# Antibody Fv variants against an HTH crp-type domain-containing protein

The target was an HTH crp-type domain-containing protein from Bacteroidales.

Target sequence: METRGIITIEGKAVVLPDAEVWMTTGEIASLFYVRGVTVEATIRKLRKDGIADGGSCRRIQLQEAKGYTEIYGMETVIALSFRFDTGQAALFRKWLARTVAHSKKEPTVLFLHHPHGAYC

Starting Fv, with its heavy chain (HC) and light chain (LC) each numbered sequentially: VH: EVQLVQSGAEVKKPGESLKISCKGSGYSITTSYIGWVRQMPGKGLEWMGYILLKQSIIRYSEKFKVQVTISADKSISTAYLQWSSLKASDTAMYYCARLKGEFDPGSAFDVWGQGTLVTVSS VL: DIVMTQTPLSLSVTPGQPASISCRSSQSLQEGEDTSALHWYLQKPGQSPQLLIYEASKRASGVPDRFSGSGSGTDFTLKISRVEAEDVGVYYCMQSLKLPFTFGQGTKVEIK

Backbone model:
Amino acid sequence: METRGIITIEGKAVVLPDAEVWMTTGEIASLFYVRGVTVEATIRKLRKDGIADGGSCRRIQLQEAKGYTEIYGMETVIALSFRFDTGQAALFRKWLARTVAHSKKEPTVLFLHHPHGAYC
Amino acid sequence: EVQLVQSGAEVKKPGESLKISCKGSGYSITTSYIGWVRQMPGKGLEWMGYILLKQSIIRYSEKFKVQVTISADKSISTAYLQWSSLKASDTAMYYCARLKGEFDPGSAFDVWGQGTLVTVSS
Amino acid sequence: DIVMTQTPLSLSVTPGQPASISCRSSQSLQEGEDTSALHWYLQKPGQSPQLLIYEASKRASGVPDRFSGSGSGTDFTLKISRVEAEDVGVYYCMQSLKLPFTFGQGTKVEIK
Repeated sequence: METRGIITIEGKAVVLPDAEVWMTTGEIASLFYVRGVTVEATIRKLRKDGIADGGSCRRIQLQEAKGYTEIYGMETVIALSFRFDTGQAALFRKWLARTVAHSKKEPTVLFLHHPHGAYC
Repeated sequence: EVQLVQSGAEVKKPGESLKISCKGSGYSITTSYIGWVRQMPGKGLEWMGYILLKQSIIRYSEKFKVQVTISADKSISTAYLQWSSLKASDTAMYYCARLKGEFDPGSAFDVWGQGTLVTVSS
Repeated sequence: DIVMTQTPLSLSVTPGQPASISCRSSQSLQEGEDTSALHWYLQKPGQSPQLLIYEASKRASGVPDRFSGSGSGTDFTLKISRVEAEDVGVYYCMQSLKLPFTFGQGTKVEIK
């Protein structure tokens, strides 16, 4: 888990990393230009509403952190983008819609990739 | 009382490196964005960039991104601003300041350091 | 980049009289429905900047009530109802809506 994917917006373009997306609440807050405490509160609400589960969250030890830091997968990032009304969230949602429209050529292969680290 | 304490004034020659610090006192700054602001002699304020220490998120103003490096050591609640090769035009007062709110990437600077005067002369 | 323009750049005020400083942005600073990402700072001579007003109209802790902020969209005003000697310094507006954060040029307030 040394390399994890972090989505950014550069200008008006969503930059998707090559690595599997796993982001901290601060990275998500910066992606969508939303307060970090709002991201945390919204994640809790998503879980309460049954929209995101613990399988979309891991704990890792970052080099600069004491103890474990929670990181969130693509499912959670996508769900959060629909909860925020910022310009960055809107750019992300538009990019997502276009990406989904162009992915009809290949079947989605859904397989268990066991997350490294402990489930949240 | 929350304070940001900066390292002392520096007198340097062109081409030398420099790393100045900003340490949280009475408060861990790891959950706040810490920004760096330049004030050239007799001029206004310029935002250089900021860092969220806990998660190592760094953003630069385009103007400064190749001129300086922002970093941190969260174990001692300290942010840094660093030059690899100083120029005379880097002579300025440098402030660190905390963005209001935890994990908030866009708010007001509610706590300011005392400033670090950097003088670069041949 | 969002350009912030302050007027006037210099202001000389008789003690006890009101003062008013304007800040205009090149883009709307509206954040959500009723919040503006516009903040005011005072830099007294020889000191670090200090926060006066955040989110256009909210007074920072410890700031006297003679300071008030107003405005929305692209036009903002800082008012001092009665200028005192301790209010001397340079006032800056700043936007935090988009990176890079940008400041106005500053307004120097002096006692006449």

All structures and changes in binding described here were predicted by a computational model, and none was measured.

## Trial 1

HC serine 56 to leucine, in CDR-H2, left predicted binding essentially unchanged. The starting design had no reliable placement on the target, and exchanging a small hydroxyl side chain for a larger hydrophobic one did not supply one. The starting design remained the parent.

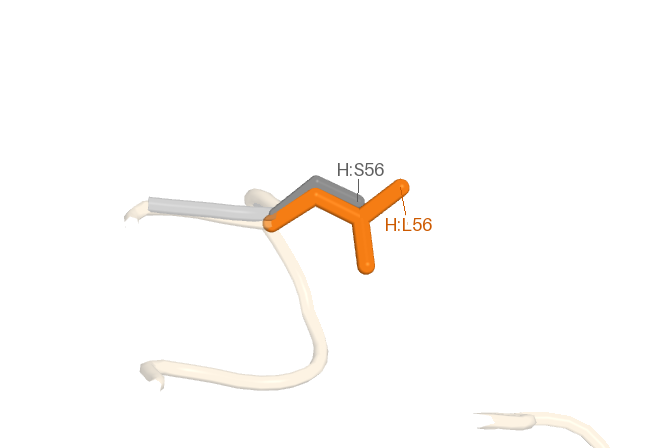
HC serine 56 to leucine, with the old binder overlaid on the new pose and no target residue near enough to draw (close-ups show old side chains in gray, new ones in orange and target residues in blue). Each close-up shows one of several predicted models, with close polar atoms joined by dashes; the discussion ignores those that don't recur across predictions.

## Trial 2

HC leucine 53 to histidine in CDR-H2, combined with LC serine 96 to tyrosine and LC phenylalanine 101 to tryptophan in CDR-L3, ranked worse. Each edit introduced or enlarged an aromatic ring. Neither parent nor variant was placed with confidence, so contacts could not explain the decline, and the edits were dropped.

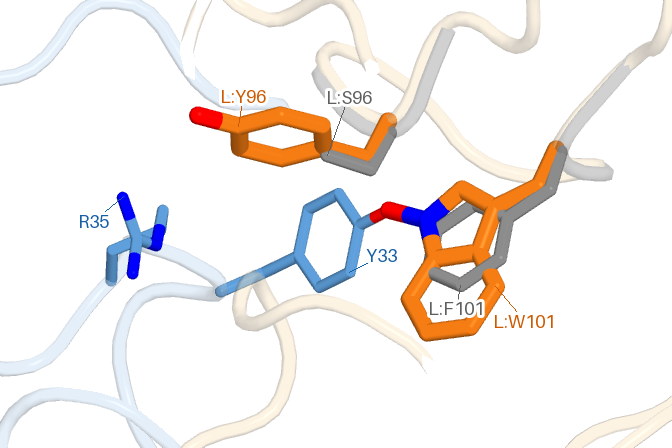
LC serine 96 to tyrosine and LC phenylalanine 101 to tryptophan beside target Tyr33 and Arg35, with the old binder overlaid on the new pose.

## Trial 3

Together, HC tyrosine 33 to histidine (CDR-H1), HC phenylalanine 103 to tyrosine (CDR-H3) and LC serine 96 to asparagine (CDR-L3) reduced predicted binding. The set altered the hydrogen-bonding groups of three loops, but the pose stayed uncertain and no single edit could be blamed. The parent was retained.

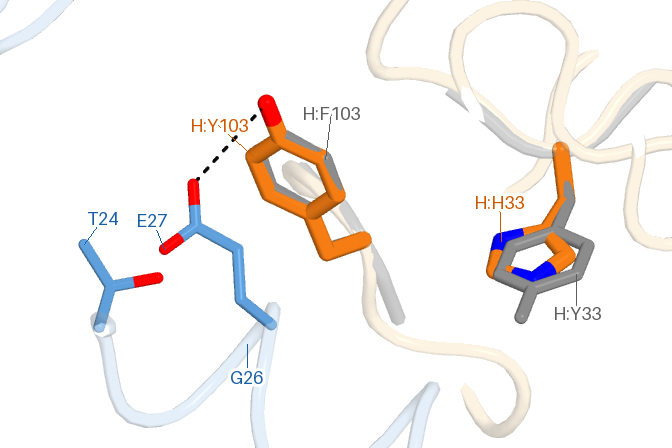
HC phenylalanine 103 to tyrosine and HC tyrosine 33 to histidine beside target Thr24, Gly26 and Glu27, with the old binder overlaid on the new pose.

## Trial 4

With HC proline 105 to leucine, in CDR-H3, the design ranked worse. Losing the proline ring may have loosened the loop, although there was no dependable pose on either side of the edit to check this against. Proline stayed.

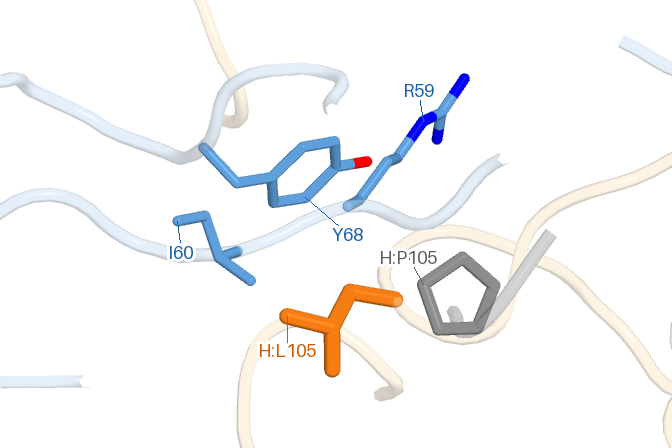
HC proline 105 to leucine beside target Arg59, Ile60 and Tyr68, with the old binder overlaid on the new pose.

## Trial 5

LC threonine 35 to serine, in CDR-L1, greatly improved predicted binding. Where the parent had no settled pose, the variant took a well-defined one, with LC Ser35 hydrogen bonding to target Arg35. Both serine and threonine carry a hydroxyl, but threonine also has a methyl on its beta carbon. Removing that branch plausibly relieved crowding or let the hydroxyl turn toward the arginine. This variant became the parent.

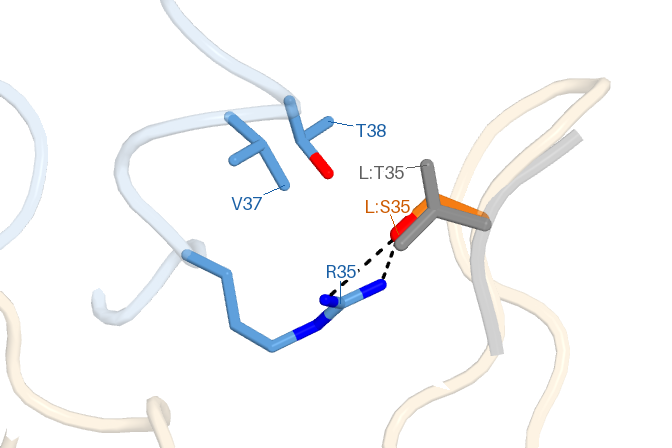
LC threonine 35 to serine beside target Arg35, Val37 and Thr38, with the old binder overlaid on the new pose.

## Trial 6

HC tyrosine 27 to tryptophan in CDR-H1 came with HC phenylalanine 103 to tyrosine and HC glycine 106 to leucine in CDR-H3, and the modelled interface improved. HC position 27 made no consistent target contact before or after. HC Tyr103 did what the phenylalanine had done, lying against target Gly26 and Glu27 and hydrogen bonding through its backbone to target Ser30.

The clearest difference was at HC position 106. Glycine had only grazed target Arg35, whereas leucine packed against target Tyr33, Val34 and Arg35. Elsewhere, HC Pro105 lost contact with target Val34, and LC Glu31 lost its packing on target Arg35 and its hydrogen bond to that residue's backbone. The leucine's added nonpolar surface may have outweighed these losses, but its effect was not isolated. All three edits were carried forward.

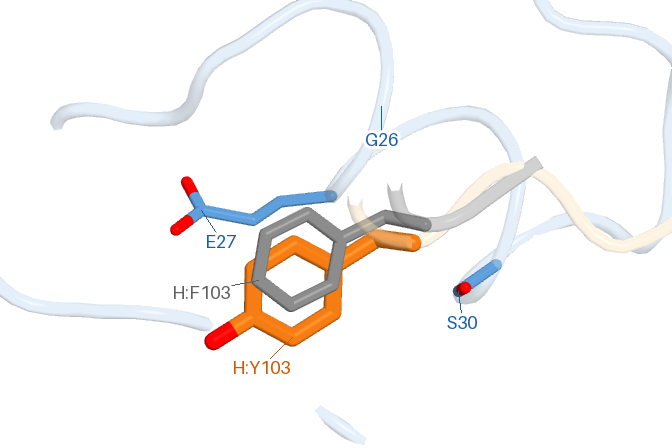
HC phenylalanine 103 to tyrosine, with target Gly26, Glu27 and Ser30.

## Trial 7

HC proline 105 to leucine, now made in the updated parent, ranked far worse. The proline had rested against target Ala29, Ser30 and Tyr33, and with leucine the Fv could no longer be placed reliably. Leucine is amply hydrophobic, so the loss suggested that proline's compact shape or its restraint on the CDR-H3 backbone mattered. The edit was discarded.

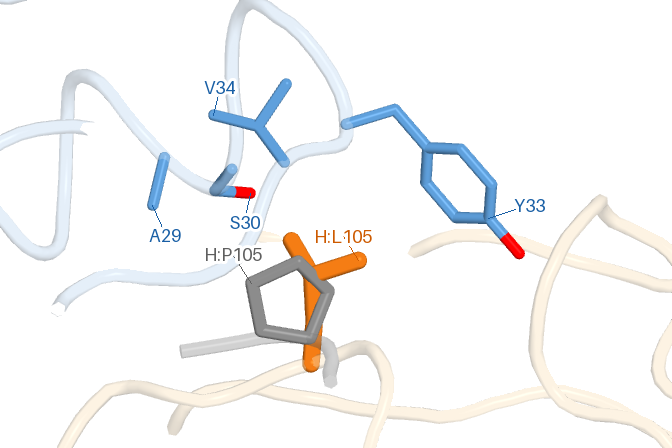
HC proline 105 to leucine, with target Ala29, Ser30, Tyr33 and Val34.

## Trial 8

HC proline 105 to tryptophan sharply reduced predicted binding. An indole could in principle stack on target Tyr33, but proline's contacts with that residue and with target Ala29 and Ser30 gave way to an uncertain pose. As with leucine, the likely causes were excess bulk and a less constrained loop. The parent kept its proline.

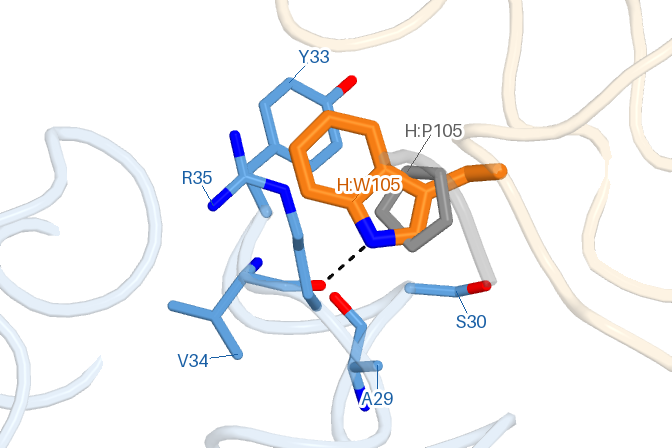
HC proline 105 to tryptophan, with target Ala29, Ser30, Tyr33, Val34 and Arg35.

## Trial 9

LC glycine 32 to leucine, in CDR-L1, ranked better. Glycine had made no lasting contact, while leucine reached Val37, Thr38 and Ala41 on a target helix. All three present methyl groups, a natural match for a branched aliphatic side chain, and covering them probably accounted for the gain. The variant became the parent.

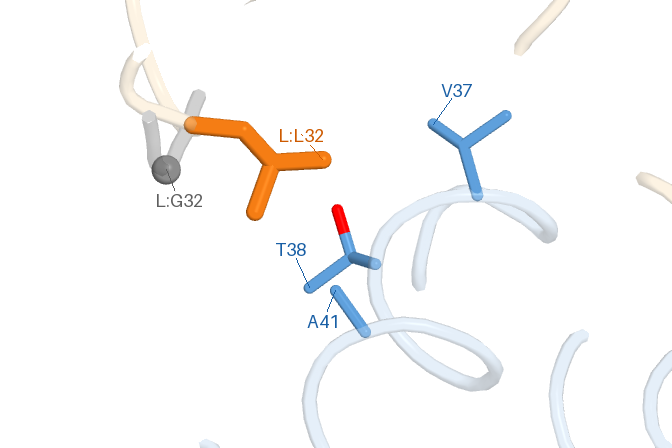
LC glycine 32 to leucine, with target Val37, Thr38 and Ala41.

## Trial 10

After LC leucine 32 to serine, the modelled interface deteriorated. The packing against target Val37, Thr38 and Ala41 disappeared, and serine formed no stable contact in its place. It was probably too short and polar to cover this patch. Leucine was retained.

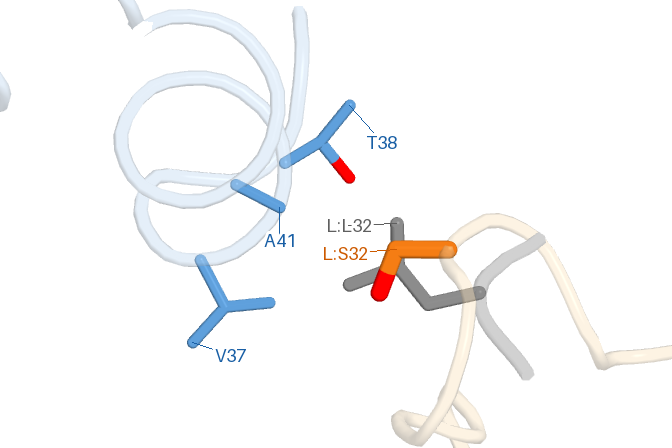
LC leucine 32 to serine, with target Val37, Thr38 and Ala41.

## Trial 11

HC tyrosine 33 to valine (CDR-H1), HC glutamine 55 to leucine (CDR-H2) and LC serine 35 to phenylalanine (CDR-L1) together ranked far worse. In the parent, HC Tyr33 hydrogen bonded to target Ser30, HC Gln55 lay against target Thr8, and LC Ser35 hydrogen bonded to target Arg35. The variant had no trustworthy pose.

Valine and phenylalanine lack the hydroxyls available for those bonds, and phenylalanine added bulk where even threonine had fared poorly. Either change could have contributed, but the three edits could not be separated. None was kept.

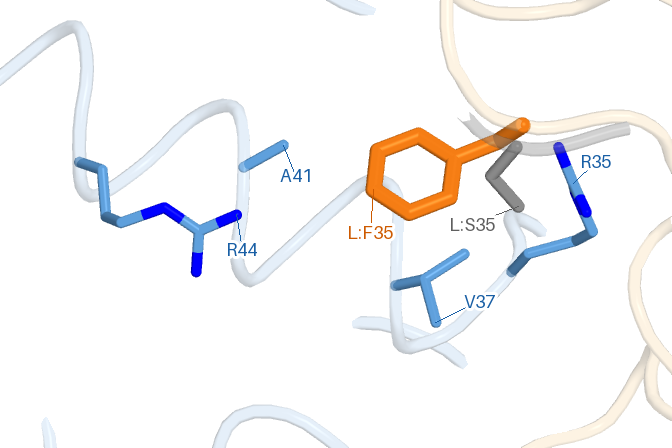
LC serine 35 to phenylalanine, with target Arg35, Val37, Ala41 and Arg44.

## Trial 12

HC aspartate 104 to tyrosine, in CDR-H3, greatly reduced predicted binding. Aspartate had hydrogen bonded to the backbone of target Gly36. Tyrosine instead hydrogen bonded to target Thr25 and Glu40 and packed against target Gly26 and Gly36, but the pose shifted and LC Leu32 lost contact with target Val37 and Ala41. Making room for the ring seemed to cost more across the interface than its new local contacts returned. The parent stood.

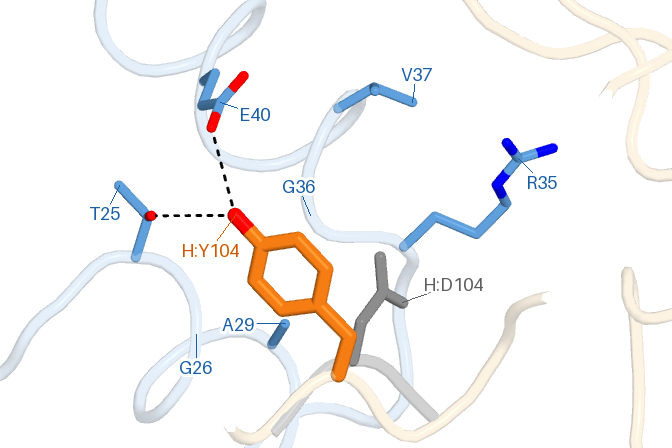
HC aspartate 104 to tyrosine, with target residues including Thr25, Gly26, Gly36 and Glu40.

## Trial 13

With LC leucine 32 to asparagine, the modelled interface deteriorated severely. Asparagine is close to leucine in size, yet it held no steady contact with target Val37, Thr38 or Ala41, which suggested that the patch needed nonpolar character as well as reach. The contacts did not explain why the drop was larger than with serine. Leucine again stayed.

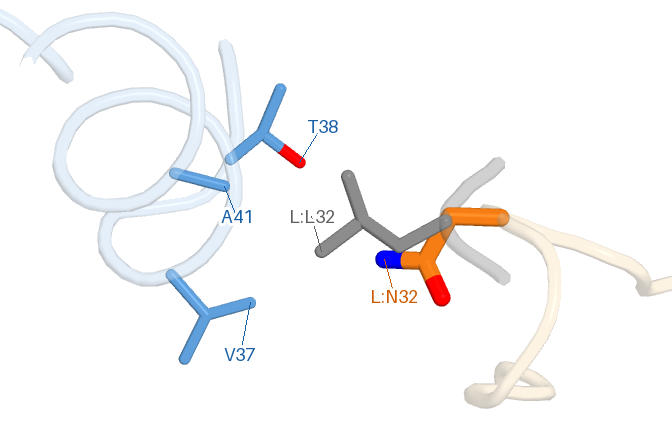
LC leucine 32 to asparagine, with target Val37, Thr38 and Ala41.

## Trial 14

The combination of HC leucine 52 to asparagine (CDR-H2), HC leucine 106 to tyrosine (CDR-H3) and LC glutamate 55 to aspartate (CDR-L2) ranked far worse. In the parent, HC Leu52 had only brushed target Ser30, and LC Glu55 had marginal contact with target Arg35 and Val37, while HC Leu106 packed against target Tyr33, Val34 and Arg35. The variant's placement was uncertain. A rigid, bulkier ring at HC position 106 was a plausible cause, though it was not tested alone. The edits were dropped.

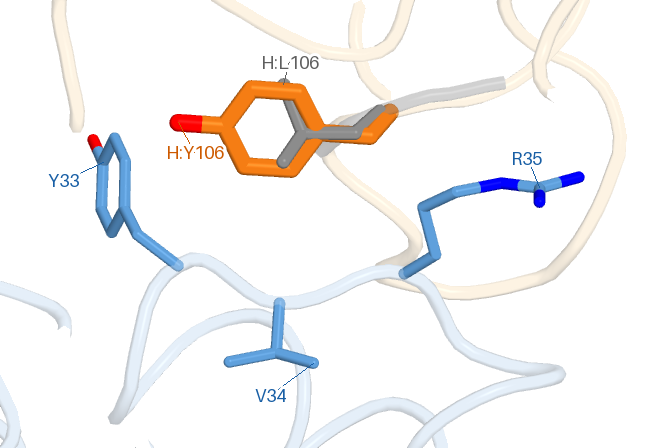
HC leucine 106 to tyrosine, with target Tyr33, Val34 and Arg35.

## The best-ranked design

The variant from trial 9 was the best overall, ranking far better than the start and giving a confident predicted interface. It carried HC tyrosine 27 to tryptophan, HC phenylalanine 103 to tyrosine, HC glycine 106 to leucine, LC glycine 32 to leucine and LC threonine 35 to serine.

Final sequence: VH: EVQLVQSGAEVKKPGESLKISCKGSGWSITTSYIGWVRQMPGKGLEWMGYILLKQSIIRYSEKFKVQVTISADKSISTAYLQWSSLKASDTAMYYCARLKGEYDPLSAFDVWGQGTLVTVSS VL: DIVMTQTPLSLSVTPGQPASISCRSSQSLQELEDSSALHWYLQKPGQSPQLLIYEASKRASGVPDRFSGSGSGTDFTLKISRVEAEDVGVYYCMQSLKLPFTFGQGTKVEIK

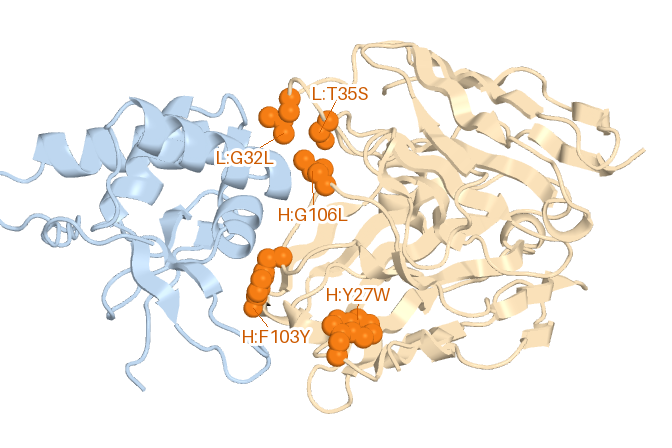
The whole final complex, with the target in pale blue, the binder in pale orange and side chains that differ from the start as orange spheres.

## What the predictions favored for this target

CDR-H3 and CDR-L1 carried most of the modelled interface. In CDR-H3, the predictions favored a compact proline at HC 105 against target Ala29, Ser30 and Tyr33, and a short hydrogen-bond acceptor, aspartate, at HC 104 for the backbone of target Gly36. An aromatic ring at HC 103 covered target Gly26 and Glu27, and an aliphatic leucine at HC 106 covered target Tyr33 to Arg35, although the gain from those edits was seen only jointly with HC Trp27.

In CDR-L1, they favored a small, unbranched serine at LC 35 to hydrogen bond with target Arg35, and a hydrophobic leucine at LC 32 over target Val37, Thr38 and Ala41. LC Glu31 added a salt bridge to target Arg35 and a hydrogen bond to target Thr38. Further contacts joined LC Ala37 to target Arg35, LC Leu99 to target Tyr33, HC Tyr33 to target Ser30 and HC Gln55 to target Thr8, but none of these supporting positions was varied alone.

The predictions argued against larger replacements for HC Pro105, tyrosine at HC 104, glycine or small polar residues at LC 32, and even one extra methyl at LC 35. Added bulk was favored where it reached uncovered nonpolar surface, and disfavored where it disturbed the pose that the two loops shared.